Reshaping a minibinder against a tick protein

The starting design is an 85-residue minibinder that sets four helices and a loop against its target, a reverse transcriptase zinc-binding domain-containing protein from hard ticks (Ixodidae). None of these binders was made or tested; structures and outcomes alike are computed.

Target sequence: MRRDNVFRPVCAGGLGLVHLFIKQLVSRFFYFRDCAHPLLRTFVQVNFADVLPSLVVSTYFASPPYLQGFMREVYESVRFLTARFSHDYLFSISRKELYNDLLDMLFPAPLYRSLYIGLSGHDVLVRVKKMPISPISKTFFYKVHTETLPVKAWLSTRGIFVSSINCRLCDVPETIEHCFISCKDAILFWDVLQRAFKKQLDLNPHSIRYLVPPKSNAMPVDMLLLMGMHSLWKTRMLDRHAEPMVSSRSHFVQMTVQLKDFYEQLQFQPDWYPQFMESTALIPF

Starting binder: MSREEKVLKFAIEIFGSDEITPEQYQQASDLYDKLLSVMEAKSKEELREVVKELREEAKKAEEEGNEFPARLAELLANYIEKKLQ

A model of the two together, with the target as the first chain:
Amino acid sequence: MRRDNVFRPVCAGGLGLVHLFIKQLVSRFFYFRDCAHPLLRTFVQVNFADVLPSLVVSTYFASPPYLQGFMREVYESVRFLTARFSHDYLFSISRKELYNDLLDMLFPAPLYRSLYIGLSGHDVLVRVKKMPISPISKTFFYKVHTETLPVKAWLSTRGIFVSSINCRLCDVPETIEHCFISCKDAILFWDVLQRAFKKQLDLNPHSIRYLVPPKSNAMPVDMLLLMGMHSLWKTRMLDRHAEPMVSSRSHFVQMTVQLKDFYEQLQFQPDWYPQFMESTALIPF
Amino acid sequence: MSREEKVLKFAIEIFGSDEITPEQYQQASDLYDKLLSVMEAKSKEELREVVKELREEAKKAEEEGNEFPARLAELLANYIEKKLQ
């Protein structure tokens, strides 16, 4: 547990609080994973019956509102880790290795290493942090990932007045899944991108929240998916606020100009970069 | 004393609160039944070994900063020792 007087927001002091946070997260997760004593395990099983399948199989993650205290801390630790790491990694990793991997997350490699290594890794939040896209686009994704994006359904649950929770185009509830997967505008937009890039995108609730990491030196489909979702969201927000319209295709192309500016300053580019830029030229206006 | 009163007392000790939700009561009830099953199925010598295991788990949990499991393991160990009288 955290000491009362160690919490303060300073560059040097922040390391101490980060250490305690990581230590607690690791201890709670390993209690969940490794508790084997029959009597103690009975208590864990009763509290977590609904979440055990989600560690193994499901992109669906039920919120158990009745968890409190230590068991809530265990739940949040498991949720935090399963949001970033695969089941195989989590069930094979040692306490020391996981602690060090989490510590490295908070003290990332220098920028030049991220440019040479590309967008690989298991942790989606680290991958997004390293993407050469605007902070606004990264913030957008973090809201999708944490389910705090202000879609009409979310606004309604927060007590913010909306005249309708429905998408204006489709007359069904405006949810994250609807905005980026099932909306008529989303379907058309993704069809355009998939044809231009000659790639089949995995458009499902898990893919839009966790982004599938690309294989080494392959097209960065995780960044492509993020850029596309942000472009759909931008158009939706312009419509909601009655602002001058920018199509999702135009916004996406504008994002690719920023990528071009970044990569053209480098001595060399990733193997996928020329094909990526050729594909963006195929997007019809 | 009724089973329900015993389970409620057990829940209060587990959660450290005199305000027990229906979910907390059910969790305590399930654990209580498992505890009774273990005490019925095992000899006094086997139960002494279970107490030793629980004390070891409590020490391990305390060292790992898992205060609630440490307290729970000690509570279970104390309960079994009391019944060994």

The binder's Ile14, Phe15, Leu31, Phe68 and Leu72 gather around target Phe43, beside more hydrophobic packing on target Leu39 and Leu40. In the binder's loop, Asn66 hydrogen bonds to target Arg28 and the backbone of target Ser27. Each mutant is built on, and compared with, the best design so far, called the reference.

Which is predicted to bind more tightly, E23D/L35V or the reference?

Result: Neither; they look equivalent, and the reference stays. The shorter Asp23 nearly loses contact with target Tyr66, while Val35 rests against target Leu39, which leucine only grazed. These small changes may offset each other.

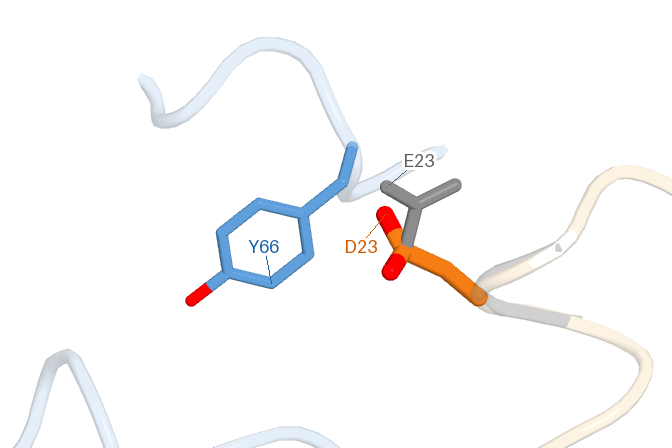
E23D beside target Tyr66, with the old side chain gray, the new one orange and the target blue. In every panel, a dashed line is a polar contact in that particular model; a bond that most other predictions lack is treated as absent in the text.

Should we expect F15L/D30N/P69Q to leave binding intact, or change it?

Result: Predicted binding changes, much for the worse. The original residues touched target Phe43, Val46 and the Tyr31/Phe70 pair, respectively. The mutant cannot be placed reliably, but a long, polar glutamine may fit poorly against that aromatic pair.

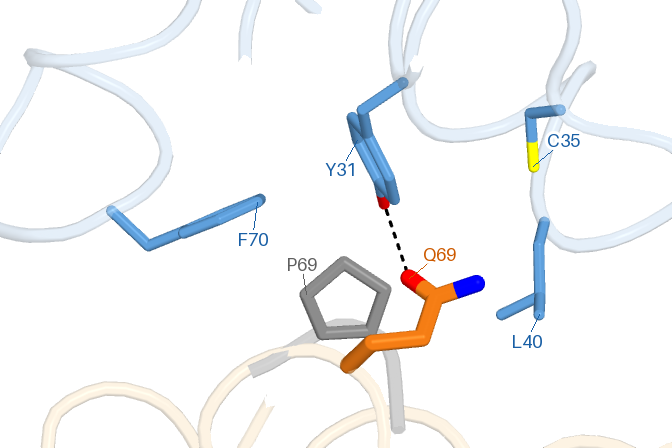
P69Q with target Tyr31, Cys35, Leu40 and Phe70.

Is E23A/K34Y/L72T a poorer binder than the reference?

Result: Yes, it is predicted to be poorer, and its placement is uncertain. Binder Glu23 lay against target Tyr66, Lys34 against Thr42, and Leu72 against Leu40 and Phe43. Threonine may cover that last, greasy patch less well.

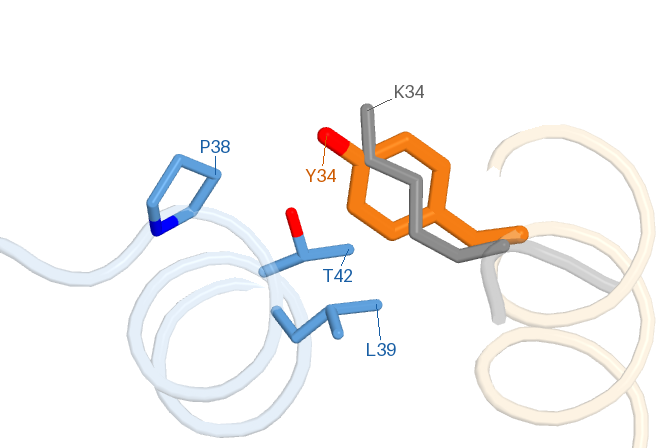
K34Y with target Pro38, Leu39 and Thr42.

Before V51I/E64D/P69A goes on an order sheet, does it hurt binding?

Result: No, it is predicted to help, and becomes the reference. Asp64 keeps the salt bridge to target Arg95 and adds a backbone hydrogen bond to target Ser27. Ala69 still meets target Tyr31 and Phe70, while position 51 makes no steady contact. Binder Gln27 and Leu54 gain packing on target Asn47 and Leu40, respectively. Smaller side chains at 64 and 69 may let the binder settle closer.

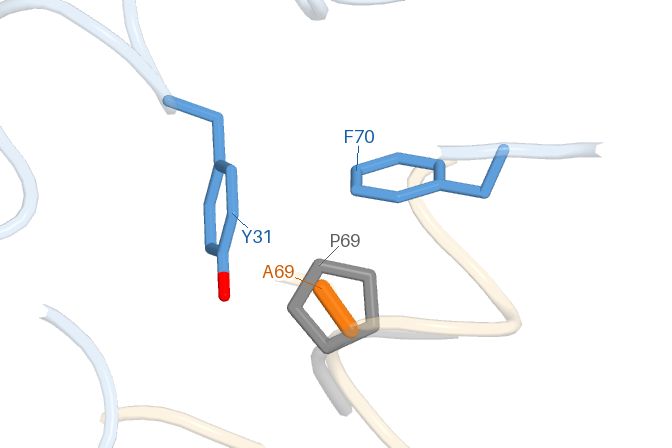
P69A with target Tyr31 and Phe70.

Would I14L/E23W/E57D/N66D make a stronger or weaker candidate?

Result: Far weaker, by prediction, with no dependable binding position. The first three swaps alter residues that touched the target around Phe43, Tyr66 and His37. Asp66 also lacks asparagine's side-chain hydrogen bond donor, which the backbone of target Ser27 may need.

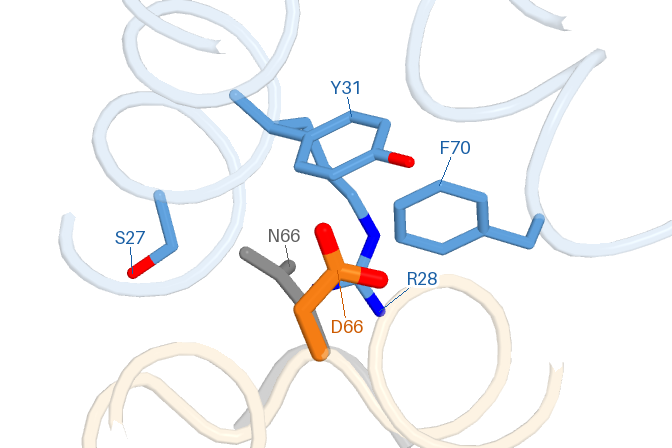
N66D, overlaid on the reference pose, with target Ser27, Arg28, Tyr31 and Phe70.

Up, down or flat: where does binding go after L54A/A73V?

Result: Predicted binding goes sharply down. Both original residues touched target Leu40, and Leu54 also met target His37. No clear pose emerges, but removing bulk at one spot and adding it at another could spoil the fit around Leu40.

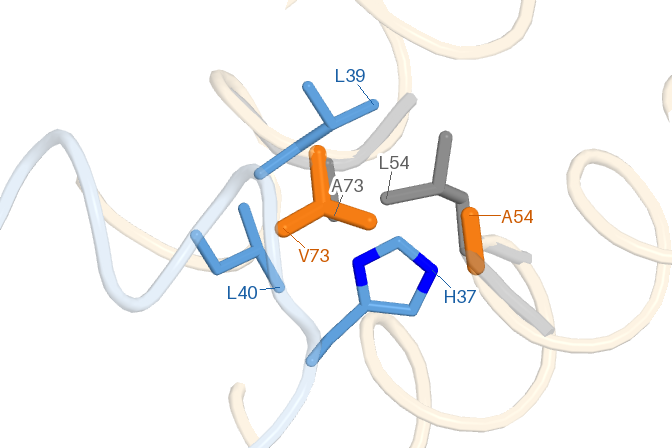
L54A/A73V, overlaid on the reference pose, with target His37, Leu39 and Leu40.

Set V38L/N66A/A73M beside the reference: which holds the target more tightly?

Result: The reference, by a wide predicted margin. Ala66 cannot form asparagine's side-chain hydrogen bonds, and larger residues at 38 and 73 might crowd their target partners, Leu39 and Leu40. Without a trustworthy pose, both ideas remain inferences.

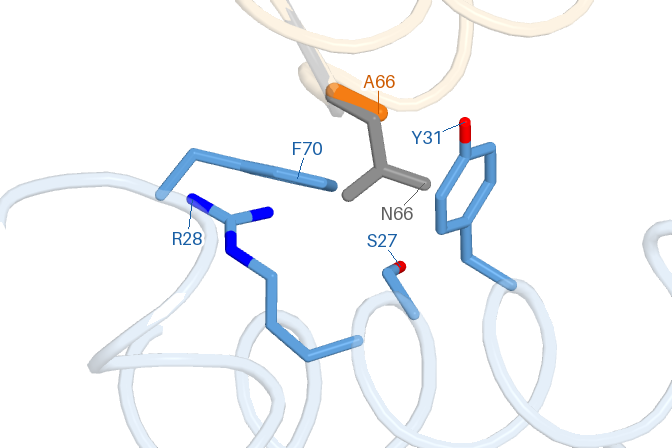
N66A, overlaid on the reference pose, with target Ser27, Arg28, Tyr31 and Phe70.

Does K34A/K60E/N66F/A69G leave binding as it was?

Result: No, modelled binding is far worse, and the pose is unresolved. Binder Lys34 touched target Leu39 and Thr42, whereas Lys60 had no steady partner. Phe66 gives up the loop's hydrogen-bonding amide, and Gly69 removes the methyl group that met target Tyr31 and Phe70. Either loss could matter.

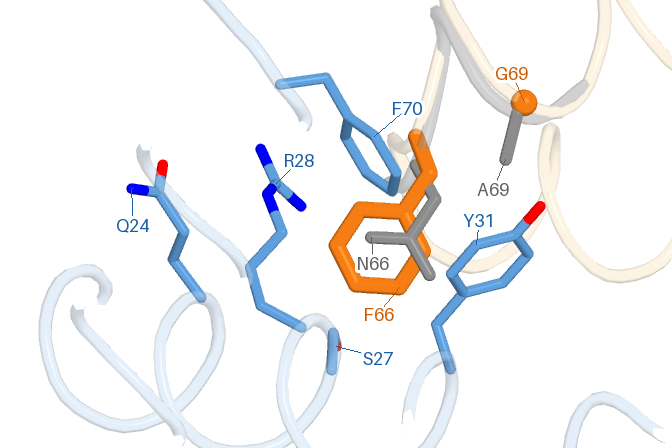
N66F/A69G, overlaid on the reference pose, with target Gln24, Ser27, Arg28, Tyr31 and Phe70.

Does A69I/L76I bind more poorly than the reference?

Result: Yes, computed binding is poorer. Ile69 still touches target Tyr31 and Phe70, and position 76 still only brushes target Leu39 and Leu40. Binder Glu53 gains a hydrogen bond to target His37, but binder Gln27 and Asp30 both lose their packing on target Val46. The bulkier Ile69 may nudge the binder out of register.

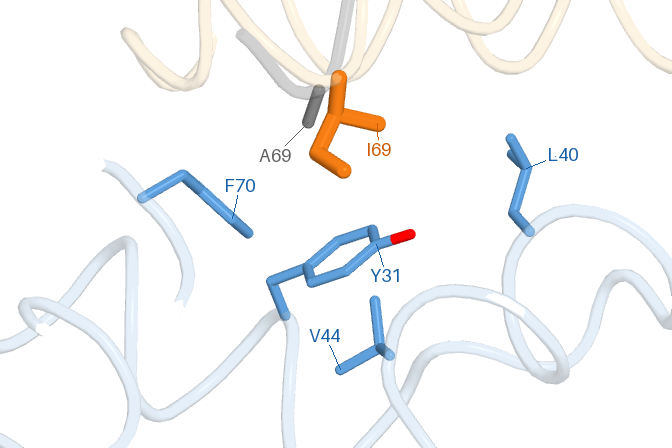
A69I with target Tyr31, Leu40, Val44 and Phe70.

Suppose we order F15Y/E23F: would binding suffer?

Result: No, it is expected to improve, and this mutant takes over as the reference. Glu23 touched only target Tyr66, whereas Phe23 also reaches target Asn47 and Leu67, a patch that plausibly suits a ring better than a charge. Tyr15 keeps the contact with target Phe43, though binder Ile14 loses it. Binder Gln27 gains a hydrogen bond to the backbone of Asn47, and Glu53 gains one to target His37. Either swap could contribute.

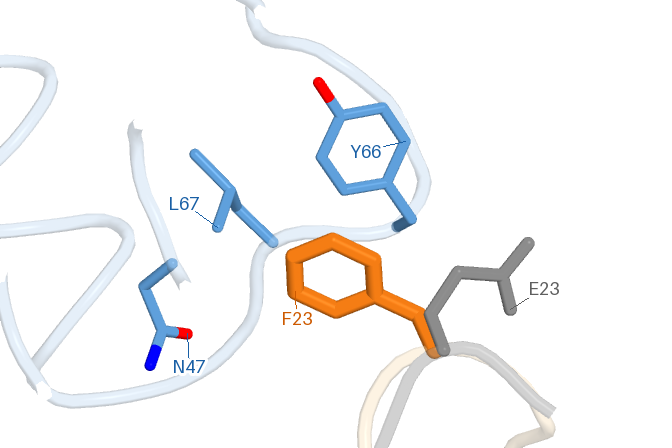
E23F with target Asn47, Tyr66 and Leu67.

Is Q27L/D30I/L72W a stronger candidate or a weaker one?

Result: Much weaker in the prediction, with no convincing pose. Leu27 cannot reproduce glutamine's side-chain hydrogen bonding at target Asn47. Branched Ile30 may crowd target Val46, and tryptophan may overfill the space Leu72 occupied against target Leu40 and Phe43.

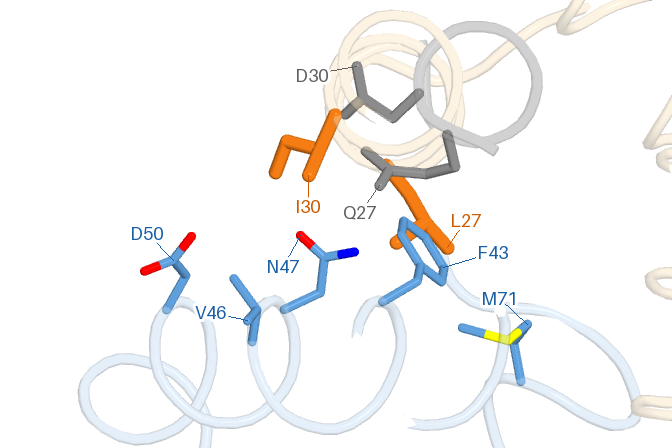
Q27L/D30I with target Phe43, Val46, Asn47, Asp50 and Met71.

After F23V/V38E/E53H/L72F, is binding up, down or flat?

Result: Far down, as modelled, and the new contacts are uncertain. The swaps remove the ring beside target Tyr66, put a charge by hydrophobic target Leu39, replace target His37's hydrogen bond partner and add bulk near target Phe43. Any could be responsible.

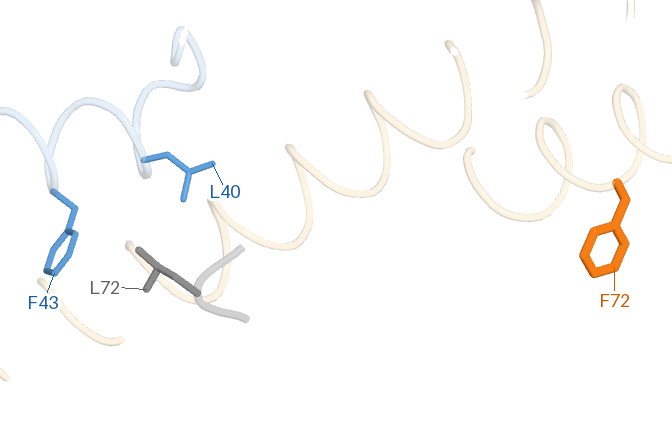
L72F, overlaid on the reference pose, with target Leu40 and Phe43.

Between Q27S/D30A/A61S/R71N and the reference, which binds more tightly?

Result: The mutant is predicted to, so it becomes the reference. Binder Ser27 touches target Phe43, giving up glutamine's contacts with target Val46 and Asn47, hydrogen bond included. Ala30 stays against Val46, Ser61 now grazes target Tyr31, and position 71 still lacks a steady partner. Binder Leu31 also gains target Leu39. The contacts do not clearly explain the gain, though smaller side chains may let the second helix sit closer.

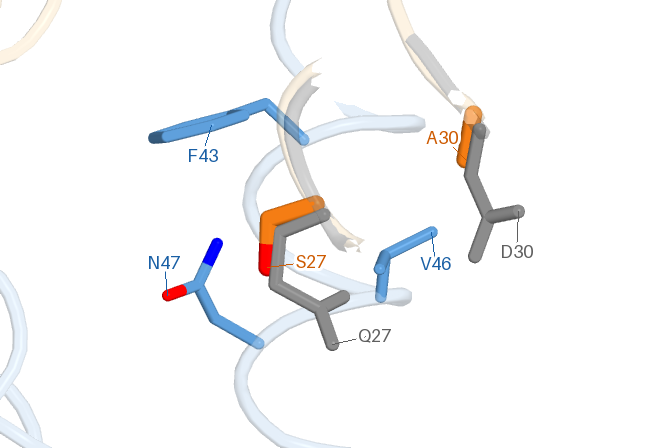
Q27S/D30A with target Phe43, Val46 and Asn47.

Should F23L/F68M/L72M preserve binding, or alter it?

Result: Predicted binding worsens greatly, leaving no reliable pose. All three positions stay hydrophobic, but the rings at 23 and 68 are gone, and flexible methionines replace two partners of target Phe43. Shape seems to matter as well as greasiness.

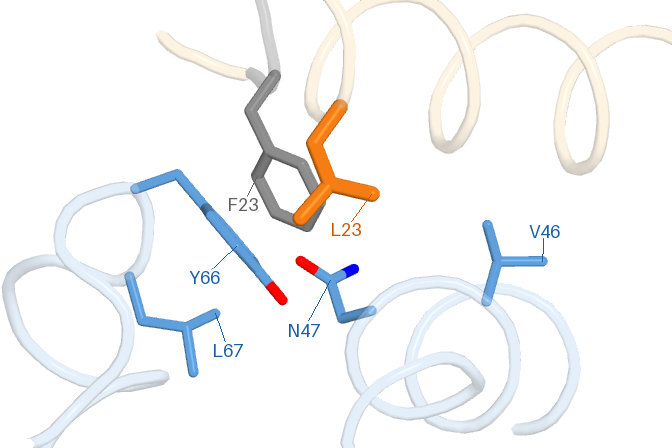
F23L with target Val46, Asn47, Tyr66 and Leu67.

The best design combines V51I/E64D/P69A, F15Y/E23F and Q27S/D30A/A61S/R71N. It is predicted to bind far better than the starting design, with a confidently modelled interface.

Final binder: MSREEKVLKFAIEIYGSDEITPFQYQSASALYDKLLSVMEAKSKEELREVIKELREEAKKSEEDGNEFAANLAELLANYIEKKLQ

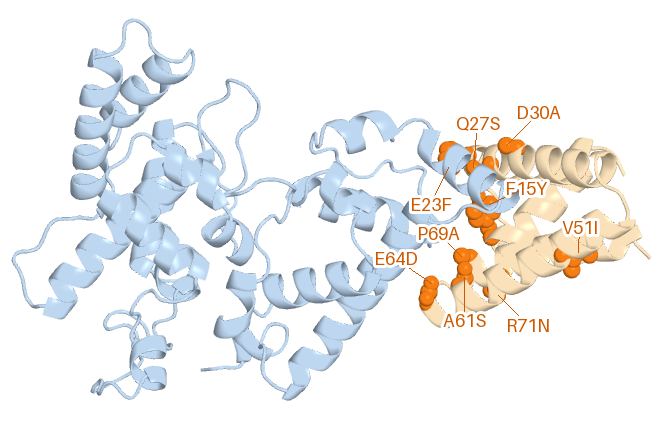
The final complex, with the target pale blue, the binder pale orange and side chains that differ from the start as orange spheres.

Because swaps always come in groups, preferences at single positions are inferences. The predictions favor a closely fitted hydrophobic face: binder Tyr15, Leu31, Phe68 and Leu72 around target Phe43, Val38 on target Leu39, and Leu54 and Ala73 on target Leu40. They favor phenylalanine at binder position 23, small residues at 27 and 30, and alanine at 69. Polar anchors complete the fit, with binder Asn66 at target Ser27 and Arg28, and Asp64 at target Arg95. They argue against adding bulk at 69 or 73 and against replacing Asn66 or Leu72, since every mutant that does so is predicted to bind worse.